Mutating an antibody Fv against a Fido domain-containing protein

Our target was a Fido domain-containing protein from Cyanobacteriota, possibly just one domain of it: MNHPFLDGNKRTAFAVIDAFLRLNGYRLSLGNDDAYQLVLEVVQKTVSKEALSDRLKQVVVPSR

The starting design was an antibody Fv: VH: QVQLVQSGAEVKKPGASVKVSCKASGYTFDDAYMHWVRQAPGQGLEWMGYIFPSIGLIEYNQKFKDRVTMTRDTSTSTVYMELSSLRSEDTAVYYCARTYIGRNPEFYWGQGTLVTVSS VL: DVVMTQSPLSLPVTLGQPASISCRSSQSLLNPLGNNSLHWFQQRPGQSPRRLIYKASNRLSGVPDRFSGSGSGTDFTLKISRVEAEDVGVYYCSQDYTGEYTFGGGTKVEIK

Predicted starting complex, target first:
Amino acid sequence: MNHPFLDGNKRTAFAVIDAFLRLNGYRLSLGNDDAYQLVLEVVQKTVSKEALSDRLKQVVVPSR
Amino acid sequence: QVQLVQSGAEVKKPGASVKVSCKASGYTFDDAYMHWVRQAPGQGLEWMGYIFPSIGLIEYNQKFKDRVTMTRDTSTSTVYMELSSLRSEDTAVYYCARTYIGRNPEFYWGQGTLVTVSS
Amino acid sequence: DVVMTQSPLSLPVTLGQPASISCRSSQSLLNPLGNNSLHWFQQRPGQSPRRLIYKASNRLSGVPDRFSGSGSGTDFTLKISRVEAEDVGVYYCSQDYTGEYTFGGGTKVEIK
């Protein structure tokens, strides 16, 4: 995977994931930079599924 | 290269509304957050919310949620912030600011729009 | 609501000397990803703000290396190792821990 492919897809994946959560009554409780970092970890599979689940439990919250 | 040009200064009476525009150029409009931040005379910065123009994703500061509306027009690469039920405390310079999500999360700011609310 | 408190409010400094600005938050800004959601902005006189530092210690491209950020949790510091005339302005810390921003009250840096 090279840089141009990953950059474009990462921003698109972030936007899609964020929109999906909001449509289902949730949101990411994170700053912009950290929400992007989380998407990177998902796309690049750089953390275990267990670690990812723990992070998601802490930052996915009901919409206000 | 990235430029944000805002609409001109406005003078309003209490109870009115104001709609400030922010036109983006020099890059892809749809892949960045557009923030609105205001600054009362001689005071600090206050975040009002953001819009992600490509999908219309919006987050408002709870302080303003009943009075602020953010919209976009992708055909003209423009975002708008409308603040209703104006009061003297709303006198401020209103900035739009764009940030990328990524390696160098710079904020690119518009020139600011002075809104004066006076009786 | 996360309250951001800066000190000092006014910081007169001699050219070439160091400057240090403190920012304290009402709650920890260390998020579940292990990052501090704390950022620094500079506003030169008559200009729009610009971001200097993100996530407590990361300089943005084009920011001189005399600027450095440090701290974690609730206590953060911005340092200018040798103040130059162009560094005059107001400095704001900000947080976006939950995705919503609040700013500190600002620290005005002046040359004395």

The site spanned a helical face running from Arg11 to Leu23, a strand and loop from Arg27 to Gly31, and another helical stretch containing Asn32, Asp33 and Asp34. At the start, the heavy chain covered the helical face, while the light chain lay along the loop and reached Asp34 and Val59. Every structure here was computed, and every outcome was a judgment of a predicted interface, with nothing measured.

I will mark heavy-chain residues H: and light-chain residues L:, numbered sequentially along each chain, and leave target residues without a prefix. Each round mutated the best design so far, which I will call the parent.

1. L:Tyr54Phe + L:Asp96Leu ranked lower than the starting design. L:Tyr54, in the framework, had only grazed Asp33. L:Asp96, in CDR-L3, had rested against Gly31 and hydrogen-bonded to the backbones of Gly31 and Asn32. The mutant could not be placed on the target with confidence, so there were no new contacts to read. A leucine side chain cannot hydrogen-bond, which may have mattered beside that backbone, but the two mutations were never separated.

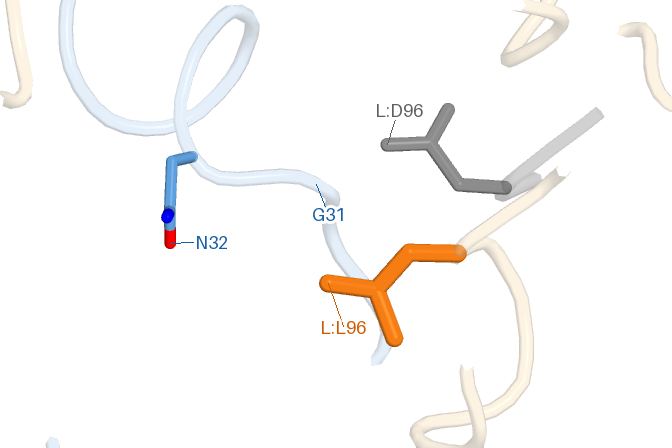
L:Asp96Leu is shown beside target Gly31 and Asn32, with the old side chain gray, the new one orange and the target residues blue. Only one of the repeated predictions is pictured each time, with dashes for its possible hydrogen bonds; the text follows the consensus of the predictions, so the two can differ.

2. With H:Tyr33Asn + L:Gly99Leu, the design was expected to be a weaker binder. The CDR-H1 tyrosine had packed against Phe14 and Asn32, whereas the smaller asparagine held no consistent contact. In CDR-L3, the leucine reached Phe14, Gly31 and Asn32, but the glycine's backbone hydrogen bond with Leu30 was gone. H:Asp31 also lost its salt bridge to Arg11. Despite fresh contacts at Thr12 and Ala19, the parent stayed.

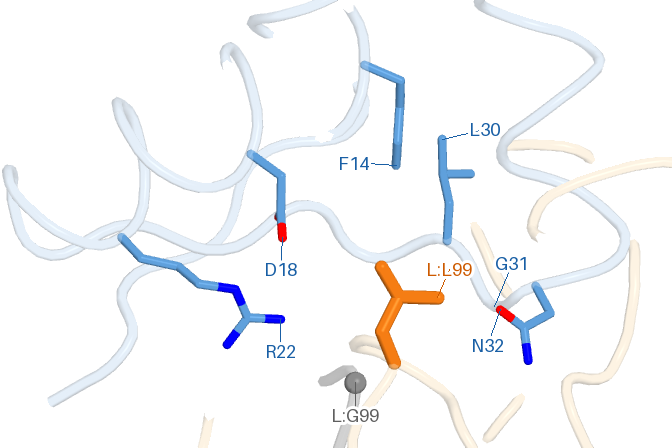
L:Gly99Leu is shown with target Phe14, Asp18, Arg22 and Leu30 to Asn32, the old binder overlaid on the new pose.

3. L:Thr98Arg left the ranking about where it was. Both residues hydrogen-bonded to Arg27 through their own backbone, and such a bond can survive a change of side chain. H:Tyr100 picked up packing against Arg11, to no evident benefit, so the threonine was retained.

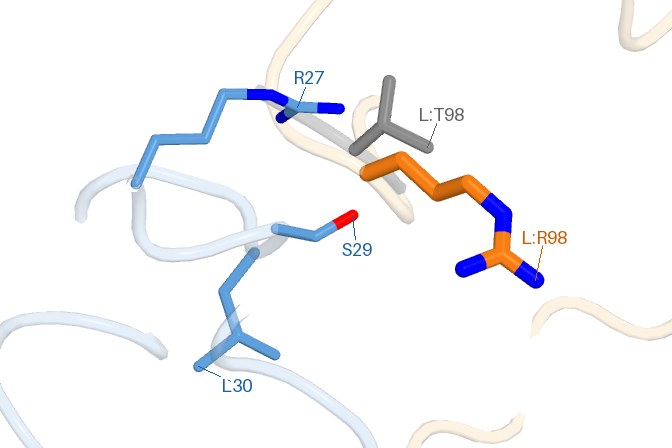
L:Thr98Arg is shown near target Arg27, Ser29 and Leu30.

4. H:Asp31Glu + H:Tyr50His also ranked level with the parent and was not kept. The longer acid still lay against Arg11, but exchanged the salt bridge for a hydrogen bond to Thr12. In CDR-H2, the shorter histidine failed to maintain the tyrosine's hydrogen bond to Arg22, while H:Tyr33 gained one to Asp18. The gains and losses may simply have cancelled.

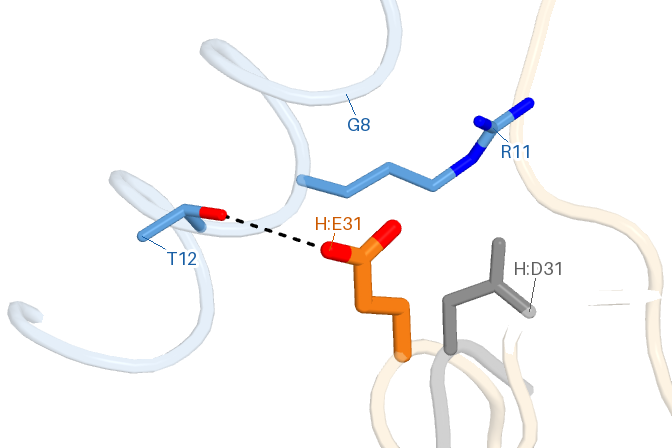
H:Asp31Glu is shown with target Gly8, Arg11 and Thr12.

5. The single mutation H:Leu57Phe was expected to give a stronger binder, and it became the parent. The CDR-H2 leucine had packed against Asp18 and Arg22. The ring instead covered Ala19, Arg22 and Leu23, a more hydrophobic patch that plausibly suited it. The interface shifted too: H:Ile55 reached Val16, H:Glu59 added a salt bridge to Arg27, and H:Tyr100 hydrogen-bonded to Arg11. Meanwhile, CDR-L3 gave up backbone bonds to Leu30 and Gly31, and H:Tyr33 left Phe14. The benefit could have come from this resettling as much as from the ring itself.

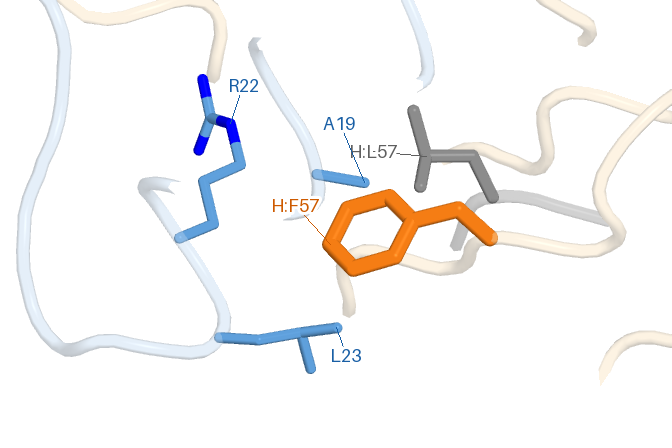
H:Leu57Phe is shown against target Ala19, Arg22 and Leu23, the old binder overlaid on the new pose.

6. H:Gly102Pro + L:Gly99Trp ranked far lower, and no reliable complex emerged. H:Gly102, in CDR-H3, had made a backbone hydrogen bond to Asp33, and L:Gly99 had sat lightly against Arg22 and Leu30 to Asn32. Proline restricts the backbone and lacks an amide hydrogen, while tryptophan needs much more room than glycine. Either could have disrupted the fit.

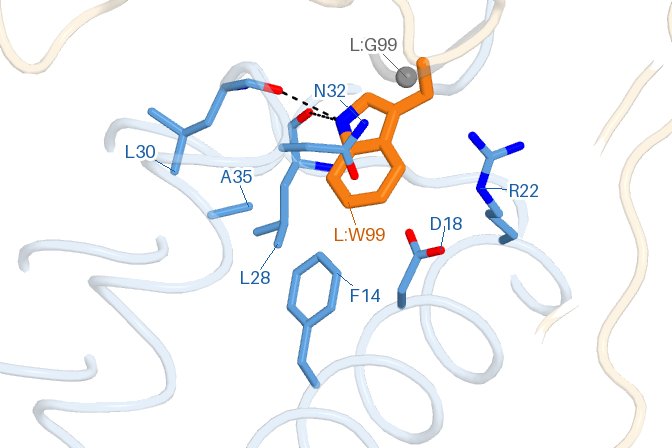
L:Gly99Trp is shown among target Phe14, Asp18, Arg22, Leu28, Leu30, Asn32 and Ala35.

7. For H:Tyr33Phe + L:Pro32Gly, the expectation was a much weaker binder. The phenylalanine kept the tyrosine's packing on Asn32 and added Phe14. In CDR-L1, the proline had packed against Ser29 and Val59, but glycine merely brushed Gln58 and Val59. H:Tyr50 also switched its hydrogen bond from Arg22 to Asp18. Losing the proline's surface and rigidity was a plausible cost, though the missing tyrosine hydroxyl could not be ruled out.

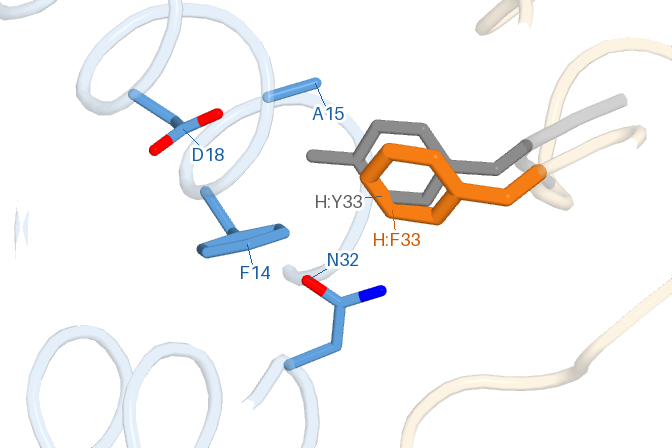
H:Tyr33Phe is shown with target Phe14, Ala15, Asp18 and Asn32.

8. H:Tyr33Phe + H:Glu59Lys ranked far below the parent, with no trustworthy placement on the target. The tyrosine had packed against Asn32, and the CDR-H2 glutamate had formed salt bridges with Arg22 and Arg27. Lysine would put a positive charge beside those arginines, so repulsion was a reasonable suspect. Still, H:Tyr33Phe had now appeared in both this loss and the previous one, and it may have contributed.

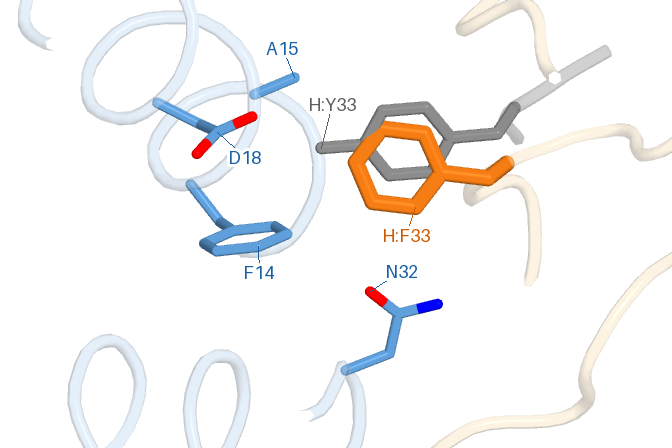
H:Tyr33Phe is shown near target Phe14, Ala15, Asp18 and Asn32.

9. H:Asp30Ser + L:Thr98Tyr ranked higher, and both mutations were carried forward. The CDR-H1 aspartate had only skimmed Thr12, and the serine made no lasting contact. In this parent, L:Thr98 had a backbone hydrogen bond to Arg22 and packed on Arg27. Tyrosine preserved both and extended across Ser29 and Val61, as a broad ring can along a strand. L:Leu33 gained Val59 and left Asp34, while H:Glu59 and L:Glu100 lost their salt bridges to Arg27. The added packing was the more visible explanation, but the tyrosine was never tested alone.

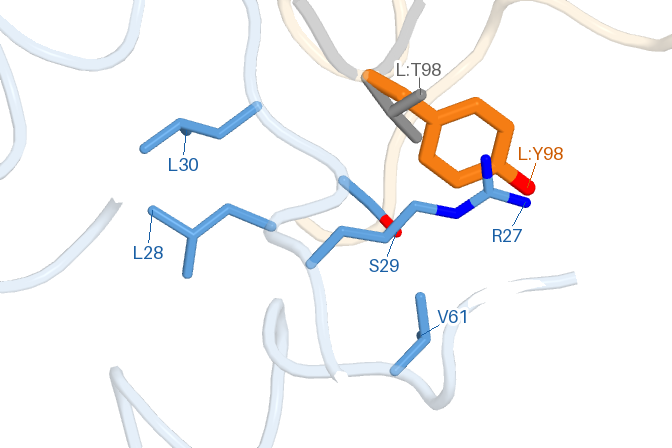
L:Thr98Tyr is shown alongside target Arg27 to Leu30 and Val61.

10. H:Thr99Ile + L:Tyr97Phe was expected to be a stronger binder and took over as parent. Neither position changed its own contacts much. The CDR-H3 residue went from grazing Asn32 to grazing Asp33, and the CDR-L3 ring kept its packing on Ser29 and its backbone bond with Leu30. Around them, however, L:Asp96, L:Tyr101 and the backbone of L:Gly99 gained hydrogen bonds to Asn32, while the heavy chain lost polar contacts with Arg11 and Thr12. I inferred that a better fit around Asn32 outweighed those losses, without knowing which mutation produced it.

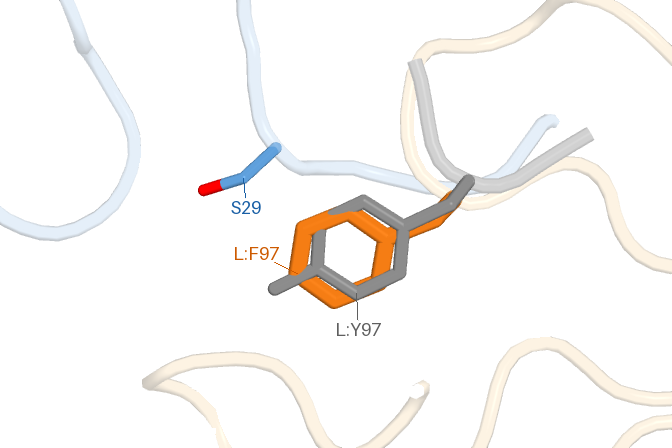
L:Tyr97Phe is shown next to target Ser29.

11. On its own, H:Tyr33Val ranked lower. The tyrosine had by now settled against Ala15, and valine made no persistent contact with the target. This round isolated the position, and it suggested that a short, branched side chain could not fill the space that tyrosine occupied.

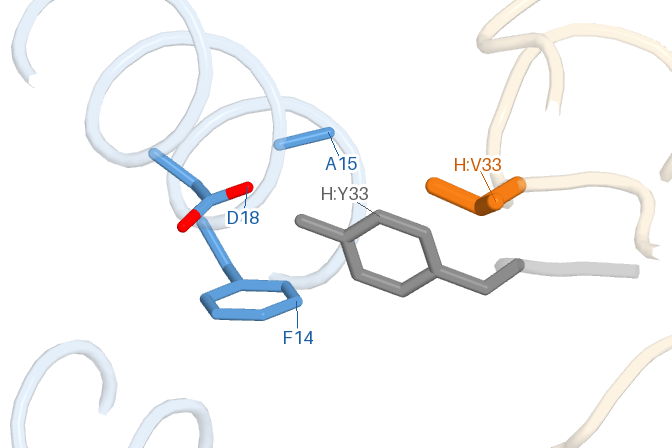
H:Tyr33Val is shown with target Phe14, Ala15 and Asp18.

12. H:Gly102Ser + L:Asn31Val was expected to be a weaker binder than the parent. The glycine had just touched Tyr36, and serine kept no regular contact. In CDR-L1, the asparagine had hydrogen-bonded to Asp34, which a valine side chain cannot do, and the valine packed on Ser29 instead. New contacts from L:Pro32 to Ser29 and H:Asp31 to Arg11 did not rescue it. The lost bond to Asp34, or reduced backbone freedom in CDR-H3, could have accounted for the drop.

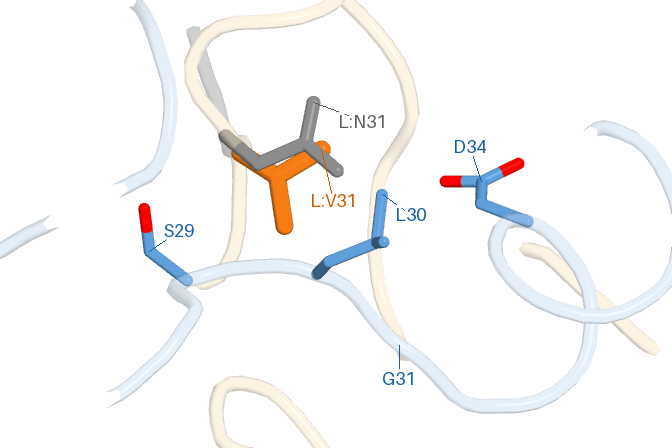
L:Asn31Val is shown near target Ser29, Leu30, Gly31 and Asp34.

13. H:Phe57Ala made little difference to the ranking, so phenylalanine stayed. Packing against Ala19, Arg22 and Leu23 shrank to a faint touch on Ala19, and H:Tyr50 lost its hydrogen bond to Arg22. The contacts did not explain this tolerance. Although the ring had helped in round 5, the design had changed since then and apparently did not depend on it.

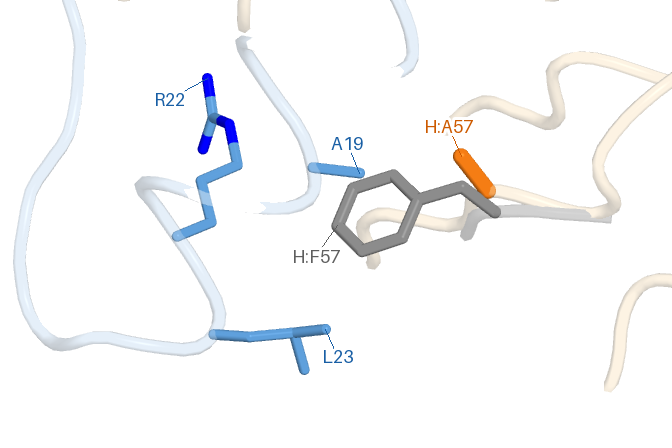
H:Phe57Ala is shown with target Ala19, Arg22 and Leu23.

14. H:Ile101Met ranked below the parent. This CDR-H3 isoleucine no longer had a stable target contact, whereas methionine packed against Arg11, Phe14 and Tyr36 and made a backbone hydrogen bond to Arg11. H:Phe52 and H:Pro105 gained packing as well, but L:Gly99 lost its bond to Asn32. Perhaps the longer side chain disturbed the fit there, because all that added contact brought no advantage.

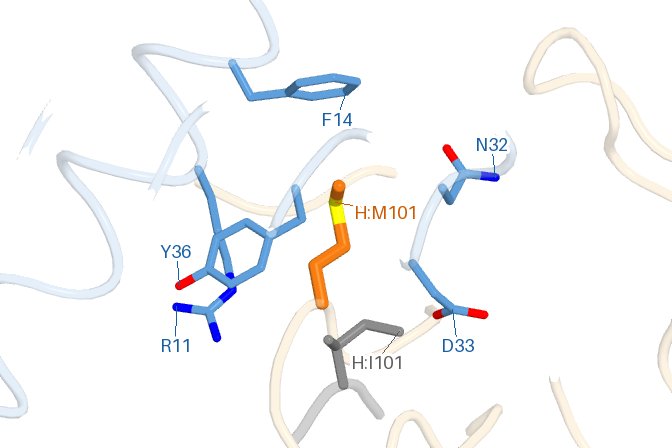
H:Ile101Met is shown among target Arg11, Phe14, Asn32, Asp33 and Tyr36.

15. With H:Ile101Val, the ranking was essentially unchanged and the parent was kept. Valine only brushed Arg11, where isoleucine had made no regular contact. Alongside the methionine result, this suggested that a compact, branched side chain was sufficient here.

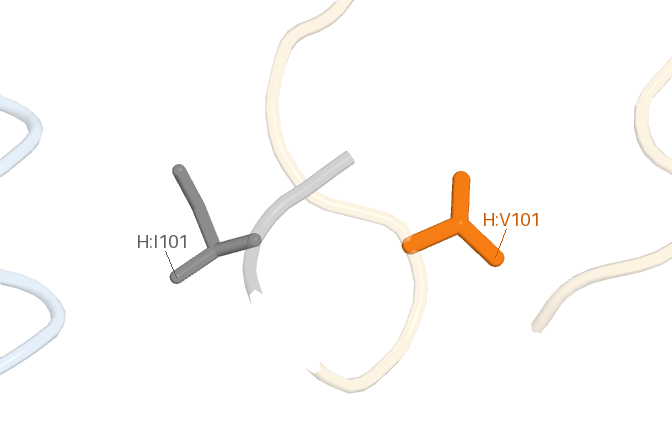
H:Ile101Val is shown with the old binder overlaid on the new pose, and no target residue lies close enough to be drawn.

The best design was therefore the one from round 10, carrying H:Asp30Ser + H:Leu57Phe + H:Thr99Ile + L:Tyr97Phe + L:Thr98Tyr. It ranked far higher than the start, and its interface was predicted with confidence.

Its sequence was: VH: QVQLVQSGAEVKKPGASVKVSCKASGYTFSDAYMHWVRQAPGQGLEWMGYIFPSIGFIEYNQKFKDRVTMTRDTSTSTVYMELSSLRSEDTAVYYCARIYIGRNPEFYWGQGTLVTVSS VL: DVVMTQSPLSLPVTLGQPASISCRSSQSLLNPLGNNSLHWFQQRPGQSPRRLIYKASNRLSGVPDRFSGSGSGTDFTLKISRVEAEDVGVYYCSQDFYGEYTFGGGTKVEIK

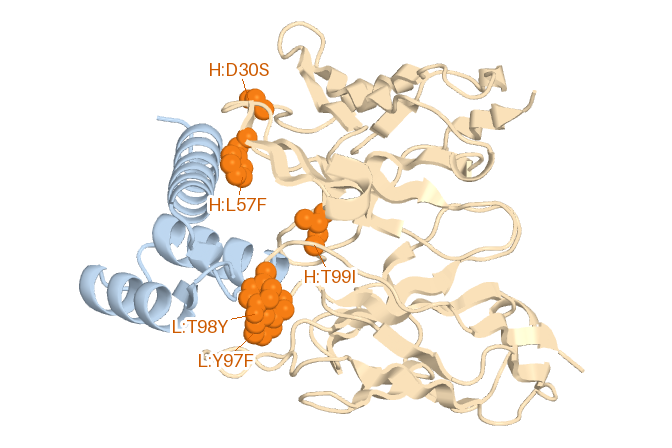
The final complex is shown with the target pale blue, the binder pale orange and the side chains that differ from the start as orange spheres.

So what did this target want? Along the strand and loop, the predictions favored aromatic rings at L:97 and L:98, lying against Ser29 and Arg27, with a backbone bond from L:97 to Leu30. Around Asn32 they favored hydrogen bonding from L:Asp96, L:Tyr101 and a glycine at L:99. The best model met Asp33 and Asp34 with the positive charges of L:Arg51 and L:Lys55 and the amides of L:Asn31 and L:Asn35, and covered Val59 with L:Pro32 and L:Leu33. On the helical face, it placed H:Tyr33, H:Phe52 and H:Ile55 over Ala15, and acids at H:59 and L:100 beside Arg22. Phenylalanine at H:57 helped when introduced but later appeared dispensable.

The predictions argued most directly against shrinking H:Tyr33 to valine or lengthening H:Ile101 to methionine. More tentatively, since these mutations came in pairs, they disfavored bulk at L:99, replacing H:Gly102 or L:Pro32, a positive charge at H:59, and hydrophobic side chains in place of L:Asp96 or L:Asn31.